# Editing a minibinder against a DUF3617 family protein

The site on this DUF3617 family protein posed a problem of mixed chemistry. Its strands displayed aromatic rings among acidic and basic side chains, while the adjoining glycine-containing loops exposed polar backbone. A binder had to cover the rings while compensating the polar groups for any water it displaced.

Target sequence: MRRVLKLVAMVSAGAAVGLPAAAQAPELAMLGTLDKGAWTARIRPDGPTVRLCVRSGQEFIQMRHRQLNCDRFVVDDRAGEVTVQYTCRGHGYGRTSIRREGNRLVQIRSQGTEDGKPFSIDAEARYAGSC

Starting minibinder, 87 residues: HHDHHHYPTREQMEQMLLTMHEDQVKQAKKKGKDPKEVEEFRKEFDENFEELFEEFLKEFAAAGGDPNKLLDVIFKVLEKFEKKHFQ

Predicted complex (target, then binder):
């Protein structure tokens, strides 16, 4: 692949939508493939379920720090798994990994601090119909 | 190689350090720290920002420059700074 990268770079102009650096696929594109609607997230091992109304799929990033506008940095942005770190002024930070098991099923791990207290979430979220 | 990993810019890392220090200030106020000590802590951070950021860069490099460890390394550097200031 690296030895072939020279050739790929020279040909990149042909696919303007997804190949040029300025016109690359949307950030966190995998999350956009998730079905829109109501999802239930079950927190392991025997924790509560949480209901989320999913529009972009990015609603899973801040399972804590909900409704806060936090600064985000995407660490890993693959078709099967994304990792996002975020900081919330005065309220802590988190790191969330979301692994896609289908358009209606994801595995979520999120950890960080919320208002001075550590948190660690391990959850499975499933599509559950309309919001 | 791992070209779908994103590496933070210097500016992004500086903003993260600033934001996480604001956390320390808010928590110090919640714990009832003397407002004068809190203001001195904020002032010391501002005055020593570049030194703290360089310390973070050294620690981040020592952690392999792994973006997954970015915020944890910042947290540890800031925790050490906070302990020095309030002791």
């Amino acid at each position: 692949m690296r030895r072939v990268l020279k050739l790929v770079a020279m040909v990149s102009a042909g696919a303007a939508v997804g190949l040029p650096a300025a016109a690359q696929a949307p950030e966190l594109a995998m999350l956009g493939t998730l079905d829109k609607g109501a999802w239930t997230a079950r927190i392991r091992p025997d924790g509560p379920t949480v209901r989320l109304c999913v529009r972009s799929g990015q609603e899973f990033i801040q399972m804590r720090h909900r409704q806060l506008n936090c600064d985000r940095f995407v660490v890993d942005d693959r078709a099967g798994e994304v990792t996002v770190q975020y900081t919330c002024r005065g309220h802590g930070y988190g790191r969330t990994s979301i692994r896609r098991e289908g358009n209606r099923l994801v595995q979520i791990r999120s950890q960080g601090t919320e208002d001075g207290k550590p948190f660690s979430i391990d959850a499975e979220a499933r599509y559950a119909g309309s919001c | 190689h791992h070209d779908h990993h994103h590496y933070p810019t210097r500016e992004q890392m500086e903003q993260m350090l600033l934001t996480m220090h604001e956390d320390q200030v808010k928590q110090a106020k919640k714990k009832g720290k003397d407002p004068k000590e809190v203001e001195e802590f904020r002032k010391e951070f501002d005055e020593n920002f570049e030194e703290l950021f360089e310390e973070f860069l050294k620690e981040f490099a020592a952690a392999g420059g792994d973006p997954n460890k970015l915020l944890d390394v910042i947290f540890k550097v800031l925790e050490k700074f906070e302990k020095k200031h309030f002791q």

All structures and changes in binding came from computation, not measurement. Each mutant was made from, and compared with, the best design so far. Residues belong to the binder unless marked as the target's.

## Asp3→His/Pro8→Phe/Lys26→His

In the N-terminal loop, Asp3 had no stable partner and Pro8 rested on target Phe73. Lys26, in helix 1, touched target Gly90 and hydrogen-bonded to target His91. Replacing all three greatly reduced predicted binding. No reliable placement of the binder emerged, and the responsible edit could not be singled out.

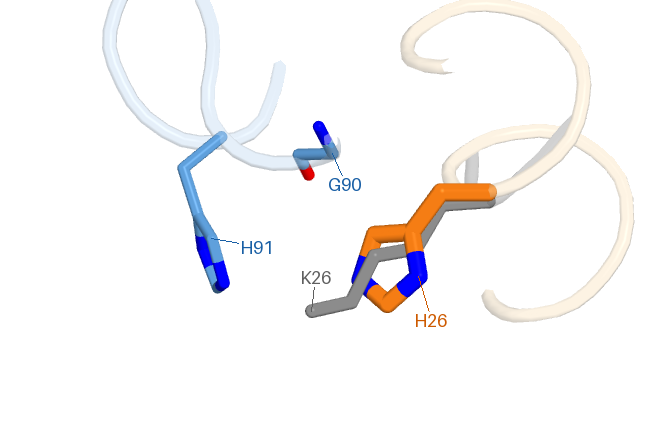
Lys26→His beside target Gly90 and His91, with the old side chain gray, the new one orange and target residues blue. The close-ups each come from a single predicted structure, whose polar contacts are dashed; some don't hold up in repeat predictions, and the text doesn't count them.

## Glu22→Asp/Asp72→Thr/Phe75→Leu

Glu22 in helix 1 formed a salt bridge with target Arg89, while in helix 3 Asp72 hydrogen-bonded to target Tyr93 and Phe75 lay against that ring. With these three edits, the modelled interface deteriorated. Asp22 kept the bridge, but Thr72 lost contact and Leu75 only grazed the tyrosine. Any of the edits might have contributed.

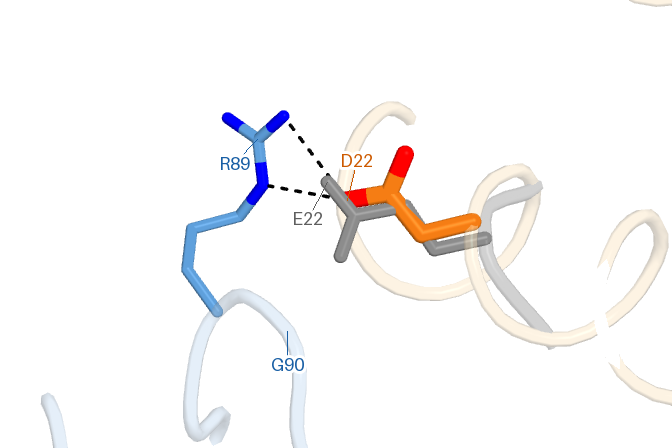
Glu22→Asp near target Arg89 and Gly90, with the old binder overlaid on the new pose.

## Pro8→Tyr

Tyrosine replaced the loop proline that sat against target Phe73. Predicted binding fell steeply, and the complex could not be modelled with confidence. Proline restricts its backbone, so it may have shaped the loop in a way that a bulky aromatic residue could not.

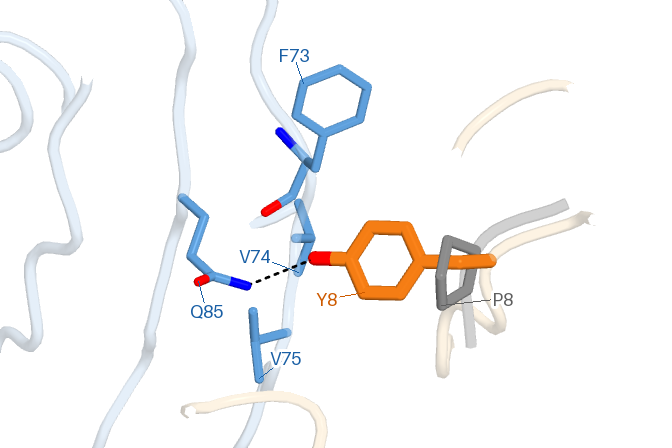
Pro8→Tyr with target Phe73, Val74, Val75 and Gln85.

## Glu22→Asp

This edit shortened the acid that both lay along target Arg89 and paired with its charge. Predicted binding was reduced. The salt bridge survived and Lys30 gained a hydrogen bond to the backbone of target Asp115, but packing against the arginine disappeared. Glutamate's extra methylene apparently supplied something that charge alone did not.

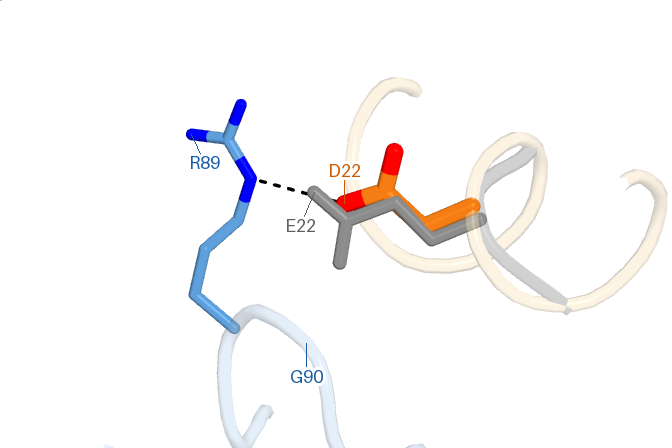
Glu22→Asp beside target Arg89 and Gly90, with the old binder superimposed on the new pose.

## Pro8→Gln/Met20→Gln/Phe75→Gln

Glutamine replaced Pro8, which touched target Phe73, and both Met20 of helix 1 and Phe75, which touched target Tyr93. The modelled interface deteriorated severely, leaving no dependable binding geometry. Polar amides were probably poor covers for these rings, although their separate effects were unresolved.

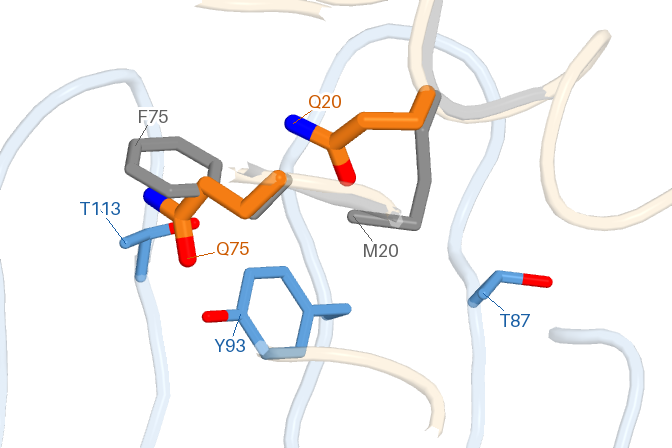
Met20→Gln/Phe75→Gln overlaid on the earlier pose, with target Thr87, Tyr93 and Thr113.

## Asp23→Leu

Asp23, in helix 1, hydrogen-bonded to the backbone of target Gly90, His91 and Gly92. Exchanging it for leucine caused a large drop in predicted binding, and the binder's position became uncertain. Leucine has a similar branched shape but no side-chain acceptors, suggesting that the hydrogen bonds mattered.

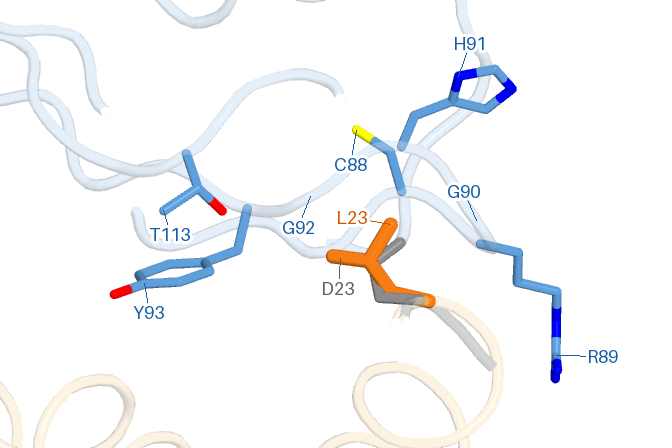
Asp23→Leu overlaid on the earlier pose, beside target Gly90, His91 and Gly92.

## Asp23→Arg

Arginine took the place of the same aspartate at the target's loop backbone. Predicted binding was again greatly reduced, with no trustworthy complex. Although polar, arginine is long and donates hydrogen bonds, so it probably could not stand in for a compact acceptor.

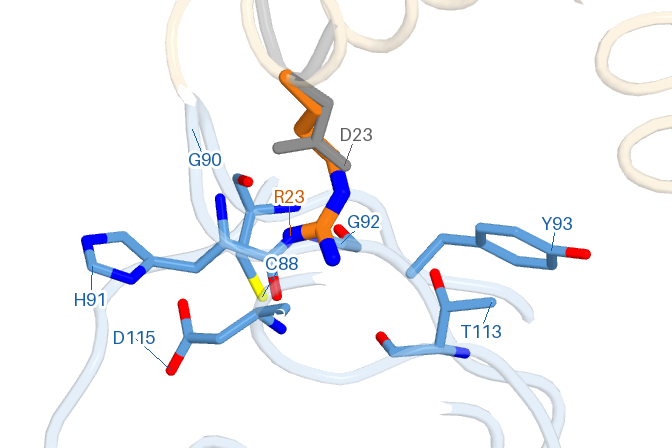
Asp23→Arg overlaid on the earlier pose, near target Gly90, His91, Gly92 and Asp115.

## Asp23→Tyr

Here the carboxylate that gripped the target loop gave way to a phenol. The modelled interface deteriorated sharply, and no convincing arrangement was found. Together, the three replacements implied that this loop favored a short, negatively charged acceptor.

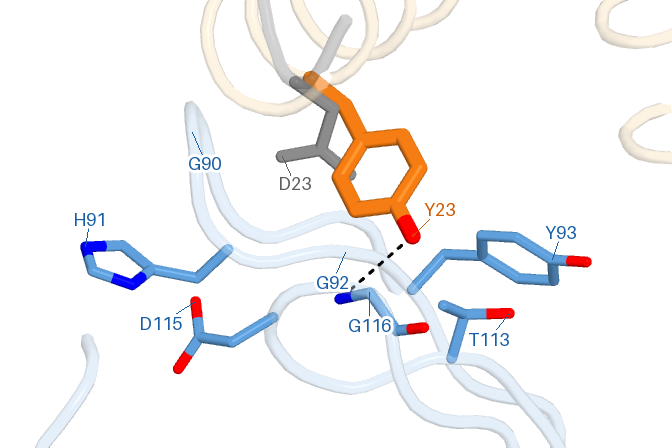
Asp23→Tyr with target Gly90, His91, Gly92 and Tyr93.

## Leu71→Arg

Leu71 in helix 3 nestled among target Gln85, Thr87 and Tyr93. Arginine in its place reduced predicted binding. It retained only the tyrosine of those partners and approached target Arg95, while Met16 left target Phe73. Poorer packing and charge repulsion likely outweighed the contacts gained elsewhere.

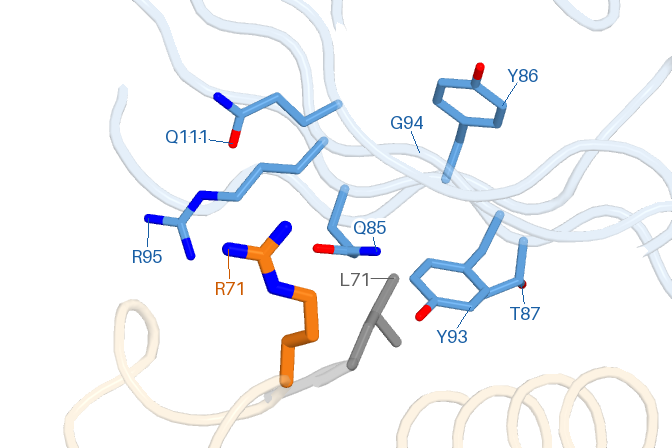
Leu71→Arg among target Gln85, Thr87, Tyr93 and Arg95.

## His4→Tyr/Thr19→Glu/Gln27→Asn

Loop residue His4 paired its backbone with that of target Asp77 and touched target Arg78. In helix 1, Thr19 met target Thr87 and Arg89, and Gln27 met target Asp115 and Gly116. Editing the three together lowered predicted binding drastically. Without a credible model of the complex, the contacts offered no explanation.

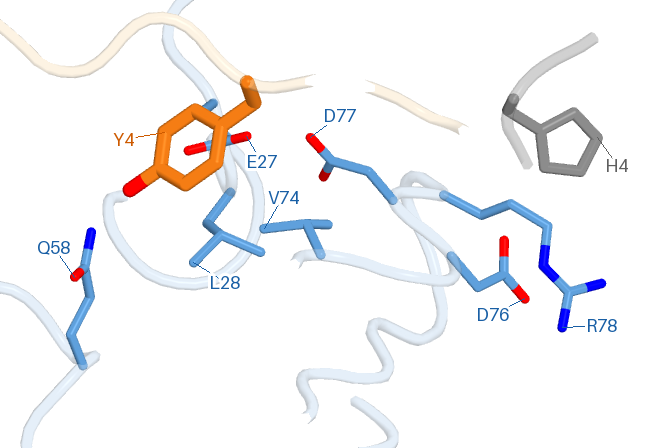
His4→Tyr overlaid on the earlier pose, near target Asp76, Asp77 and Arg78.

## Gln15→Arg

Gln15 in helix 1, which only brushed target Arg89, became arginine. Predicted binding improved, and the edit was carried forward. Arg15 made marginal contact with target Asp71, and Phe75 gained contact with target Thr113. Attraction between opposite charges was a plausible cause, since it does not require tight packing.

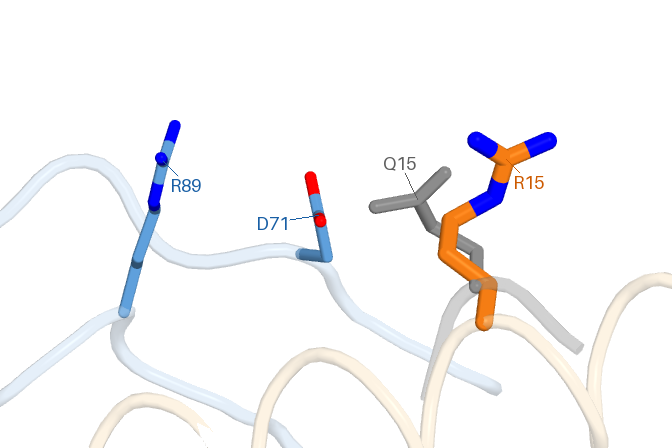
Gln15→Arg with target Asp71 and Arg89.

## Thr19→Asn

In the best design so far, Thr19 leaned on target Arg89. With asparagine there, the modelled interface improved greatly, and this edit was also retained. Asn19 hydrogen-bonded to target Asp71 and Thr87 while still touching the arginine, and Arg15 settled against target Asp71. An amide both donates and accepts hydrogen bonds, which probably suited it to linking these polar strand residues.

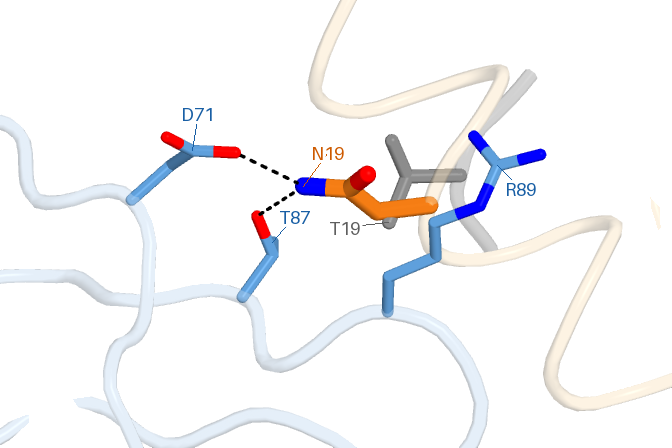
Thr19→Asn with target Asp71, Thr87 and Arg89.

## Arg10→Lys/Glu22→Gln/Glu50→Phe

Neither Arg10 in helix 1 nor Glu50 in helix 2 had a lasting target contact, whereas Glu22 was salt-bridged to target Arg89. The triple mutant showed reduced predicted binding. Gln22 touched the arginine without the bridge, and Asp23 lost its bonds to the backbone of target Gly90 and His91. Neutralizing position 22 was a likely contributor, but was not tested alone.

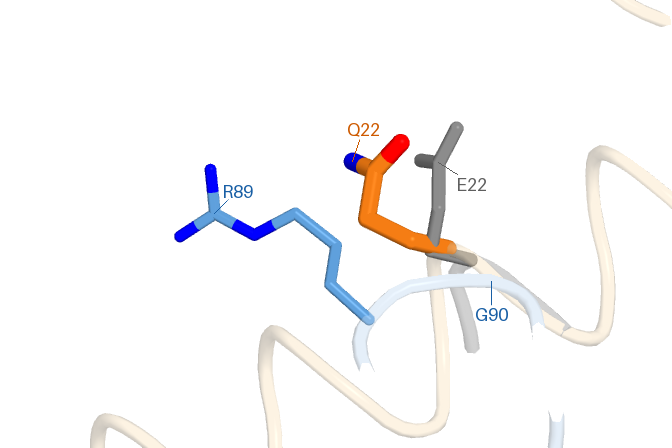
Glu22→Gln beside target Arg89 and Gly90.

## Phe75→Ala

Alanine removed the ring that had rested against target Tyr93. Predicted binding was essentially unchanged, and the edit was not adopted at this point. Ala75 scarcely reached the tyrosine, and some other contacts lapsed, including the Glu22 salt bridge. The ring seemed dispensable, though the contacts did not explain why these losses cost so little.

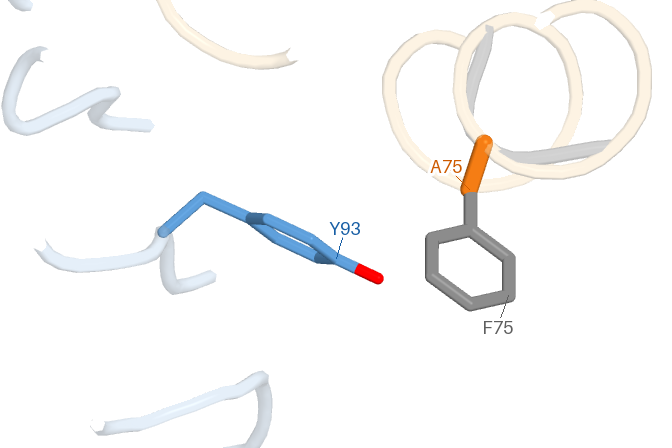
Phe75→Ala beside target Tyr93.

## Gln27→Ser/Leu71→Arg/Asp72→Glu

Before these edits, Gln27 hydrogen-bonded to target Asp115, Leu71 covered target Gln85, Thr87 and Tyr93, and Asp72 was salt-bridged to target Arg95. A large deterioration of the modelled interface followed. The binder shifted, Ser27 and Glu72 held no partners, and Met16 and Met20 lost packing, although Arg71 hydrogen-bonded to target Tyr93. Arginine had been unfavorable on its own earlier and probably accounted for part of the loss.

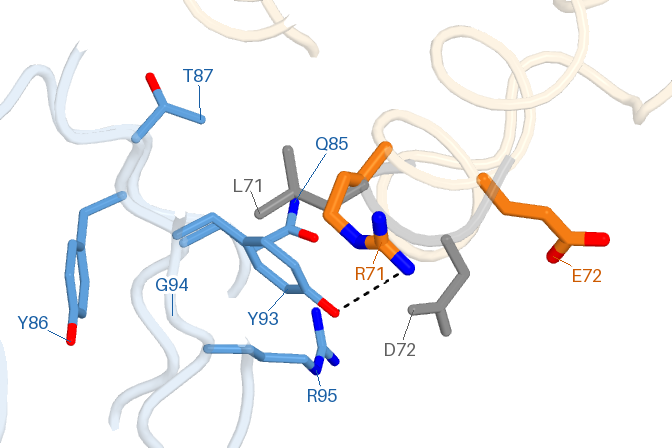
Leu71→Arg/Asp72→Glu near target Gln85, Thr87, Tyr93 and Arg95.

## His5→Leu/Leu18→Glu/Phe75→Ala

Loop residue His5 grazed target Val75, Leu18 in helix 1 had no regular partner, and Phe75 lay on target Tyr93. Their joint replacement improved predicted binding, and all three edits were kept. Leu5 lay against target Asp76, and His4 moved its hydrogen bonding there from target Asp77. Glu18 lightly touched target Arg89, as Ala75 did the tyrosine. Since Phe75→Ala alone had been neutral, the gain plausibly came from the rearranged loop, the added acid near the arginine, or both.

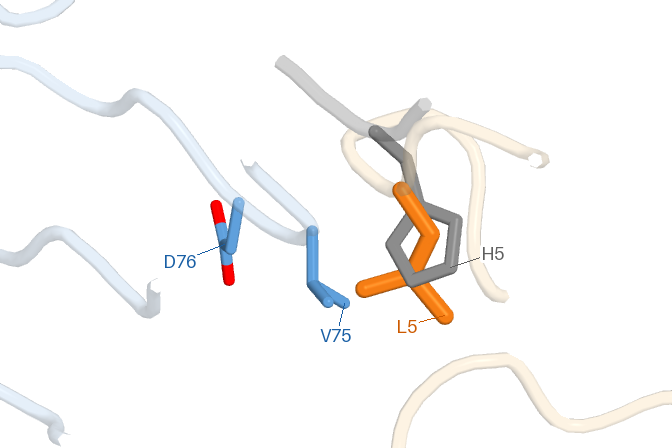
His5→Leu with target Val75 and Asp76.

## His6→Asp/Pro8→Phe/Pro67→Ala

Loop residue His6 bonded to the backbone of target Val74 and Val75 and, like Pro8, touched target Phe73. Pro67 in helix 3 met target Val75 and Gln85. Predicted binding declined when all three were replaced. Phe8 and Ala67 kept their predecessors' partners, but the binder shifted, Asp6 disengaged and His4 lost target Asp76 and Arg78. Loosening of the N-terminal loop was a reasonable explanation, though no single edit could be blamed.

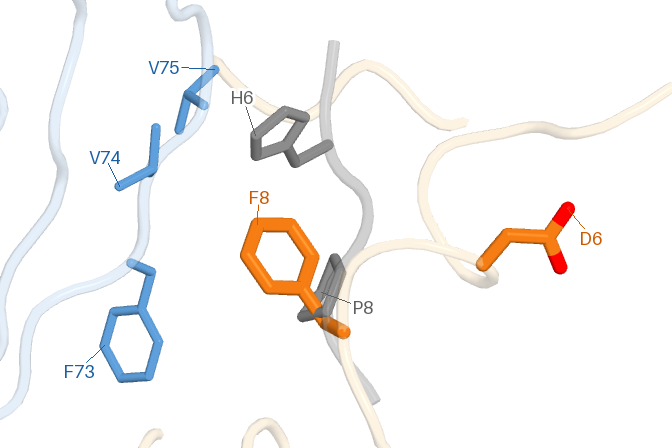
His6→Asp/Pro8→Phe near target Phe73, Val74 and Val75, with the old binder overlaid on the new pose.

## Tyr7→Glu/Met20→Lys/Glu22→Tyr

Tyr7 in the loop skimmed target Phe73, Met20 covered target Thr87 and Tyr93, and Glu22 paired with target Arg89. In this mutant the modelled interface deteriorated. Glu7 remained peripheral, Lys20 hardly reached target Tyr93, and Tyr22 preserved packing but no salt bridge. The loss of nonpolar cover and of an ion pair may both have mattered.

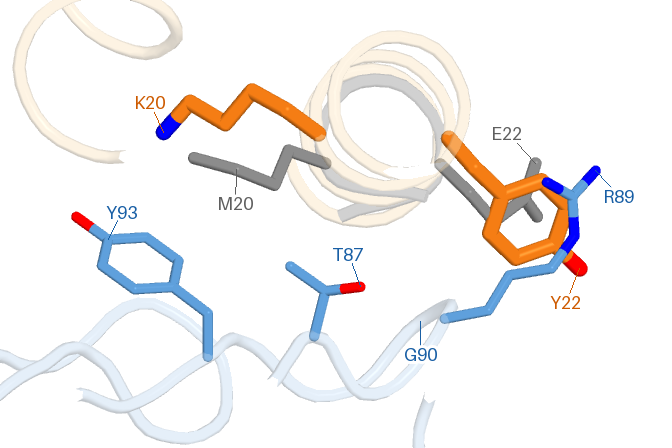
Met20→Lys/Glu22→Tyr with target Thr87, Arg89, Gly90 and Tyr93.

## The resulting design and the target's preferences

The best design overall carried His5→Leu/Gln15→Arg/Leu18→Glu/Thr19→Asn/Phe75→Ala. Its interface was modelled with confidence, and its predicted binding was greatly improved over the start.

Final sequence: HHDHLHYPTREQMERMLENMHEDQVKQAKKKGKDPKEVEEFRKEFDENFEELFEEFLKEFAAAGGDPNKLLDVIAKVLEKFEKKHFQ

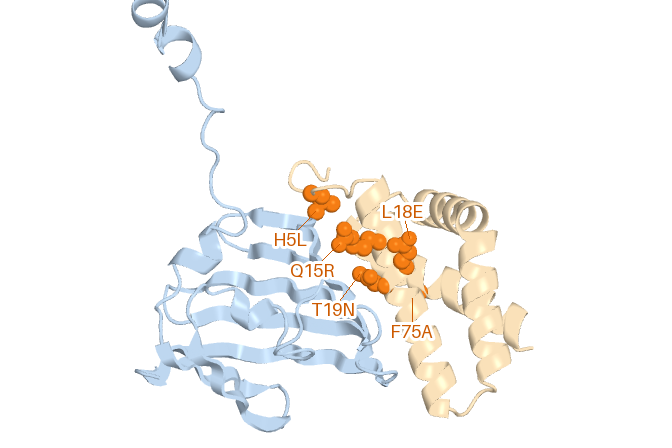
The whole final complex, with the target pale blue, the binder pale orange and side chains that differ from the start as orange spheres.

The predictions favored closely matched polar side chains along helix 1: aspartate at 23 for the backbone of target Gly90 to Gly92, asparagine at 19 for target Asp71 and Thr87, and arginine at 15 for target Asp71. At 22, glutamate appeared to offer both the charge and the length suited to target Arg89.

Around these, the models favored nonpolar cover for the aromatic rings, with Pro8 and Met16 on target Phe73, and Met20 and Leu71 on target Tyr93. His4, Leu5 and His6 held the N-terminal loop along the target strand, whereas position 75 needed no large side chain.

The predictions argued against replacing Asp23, shortening Glu22, exchanging Pro8 for tyrosine, or placing arginine at 71 beside target Arg95. Less directly, because the evidence came from combined edits, they also discouraged an acid at 6, a polar or charged residue at 20, and loss of the charge at 22.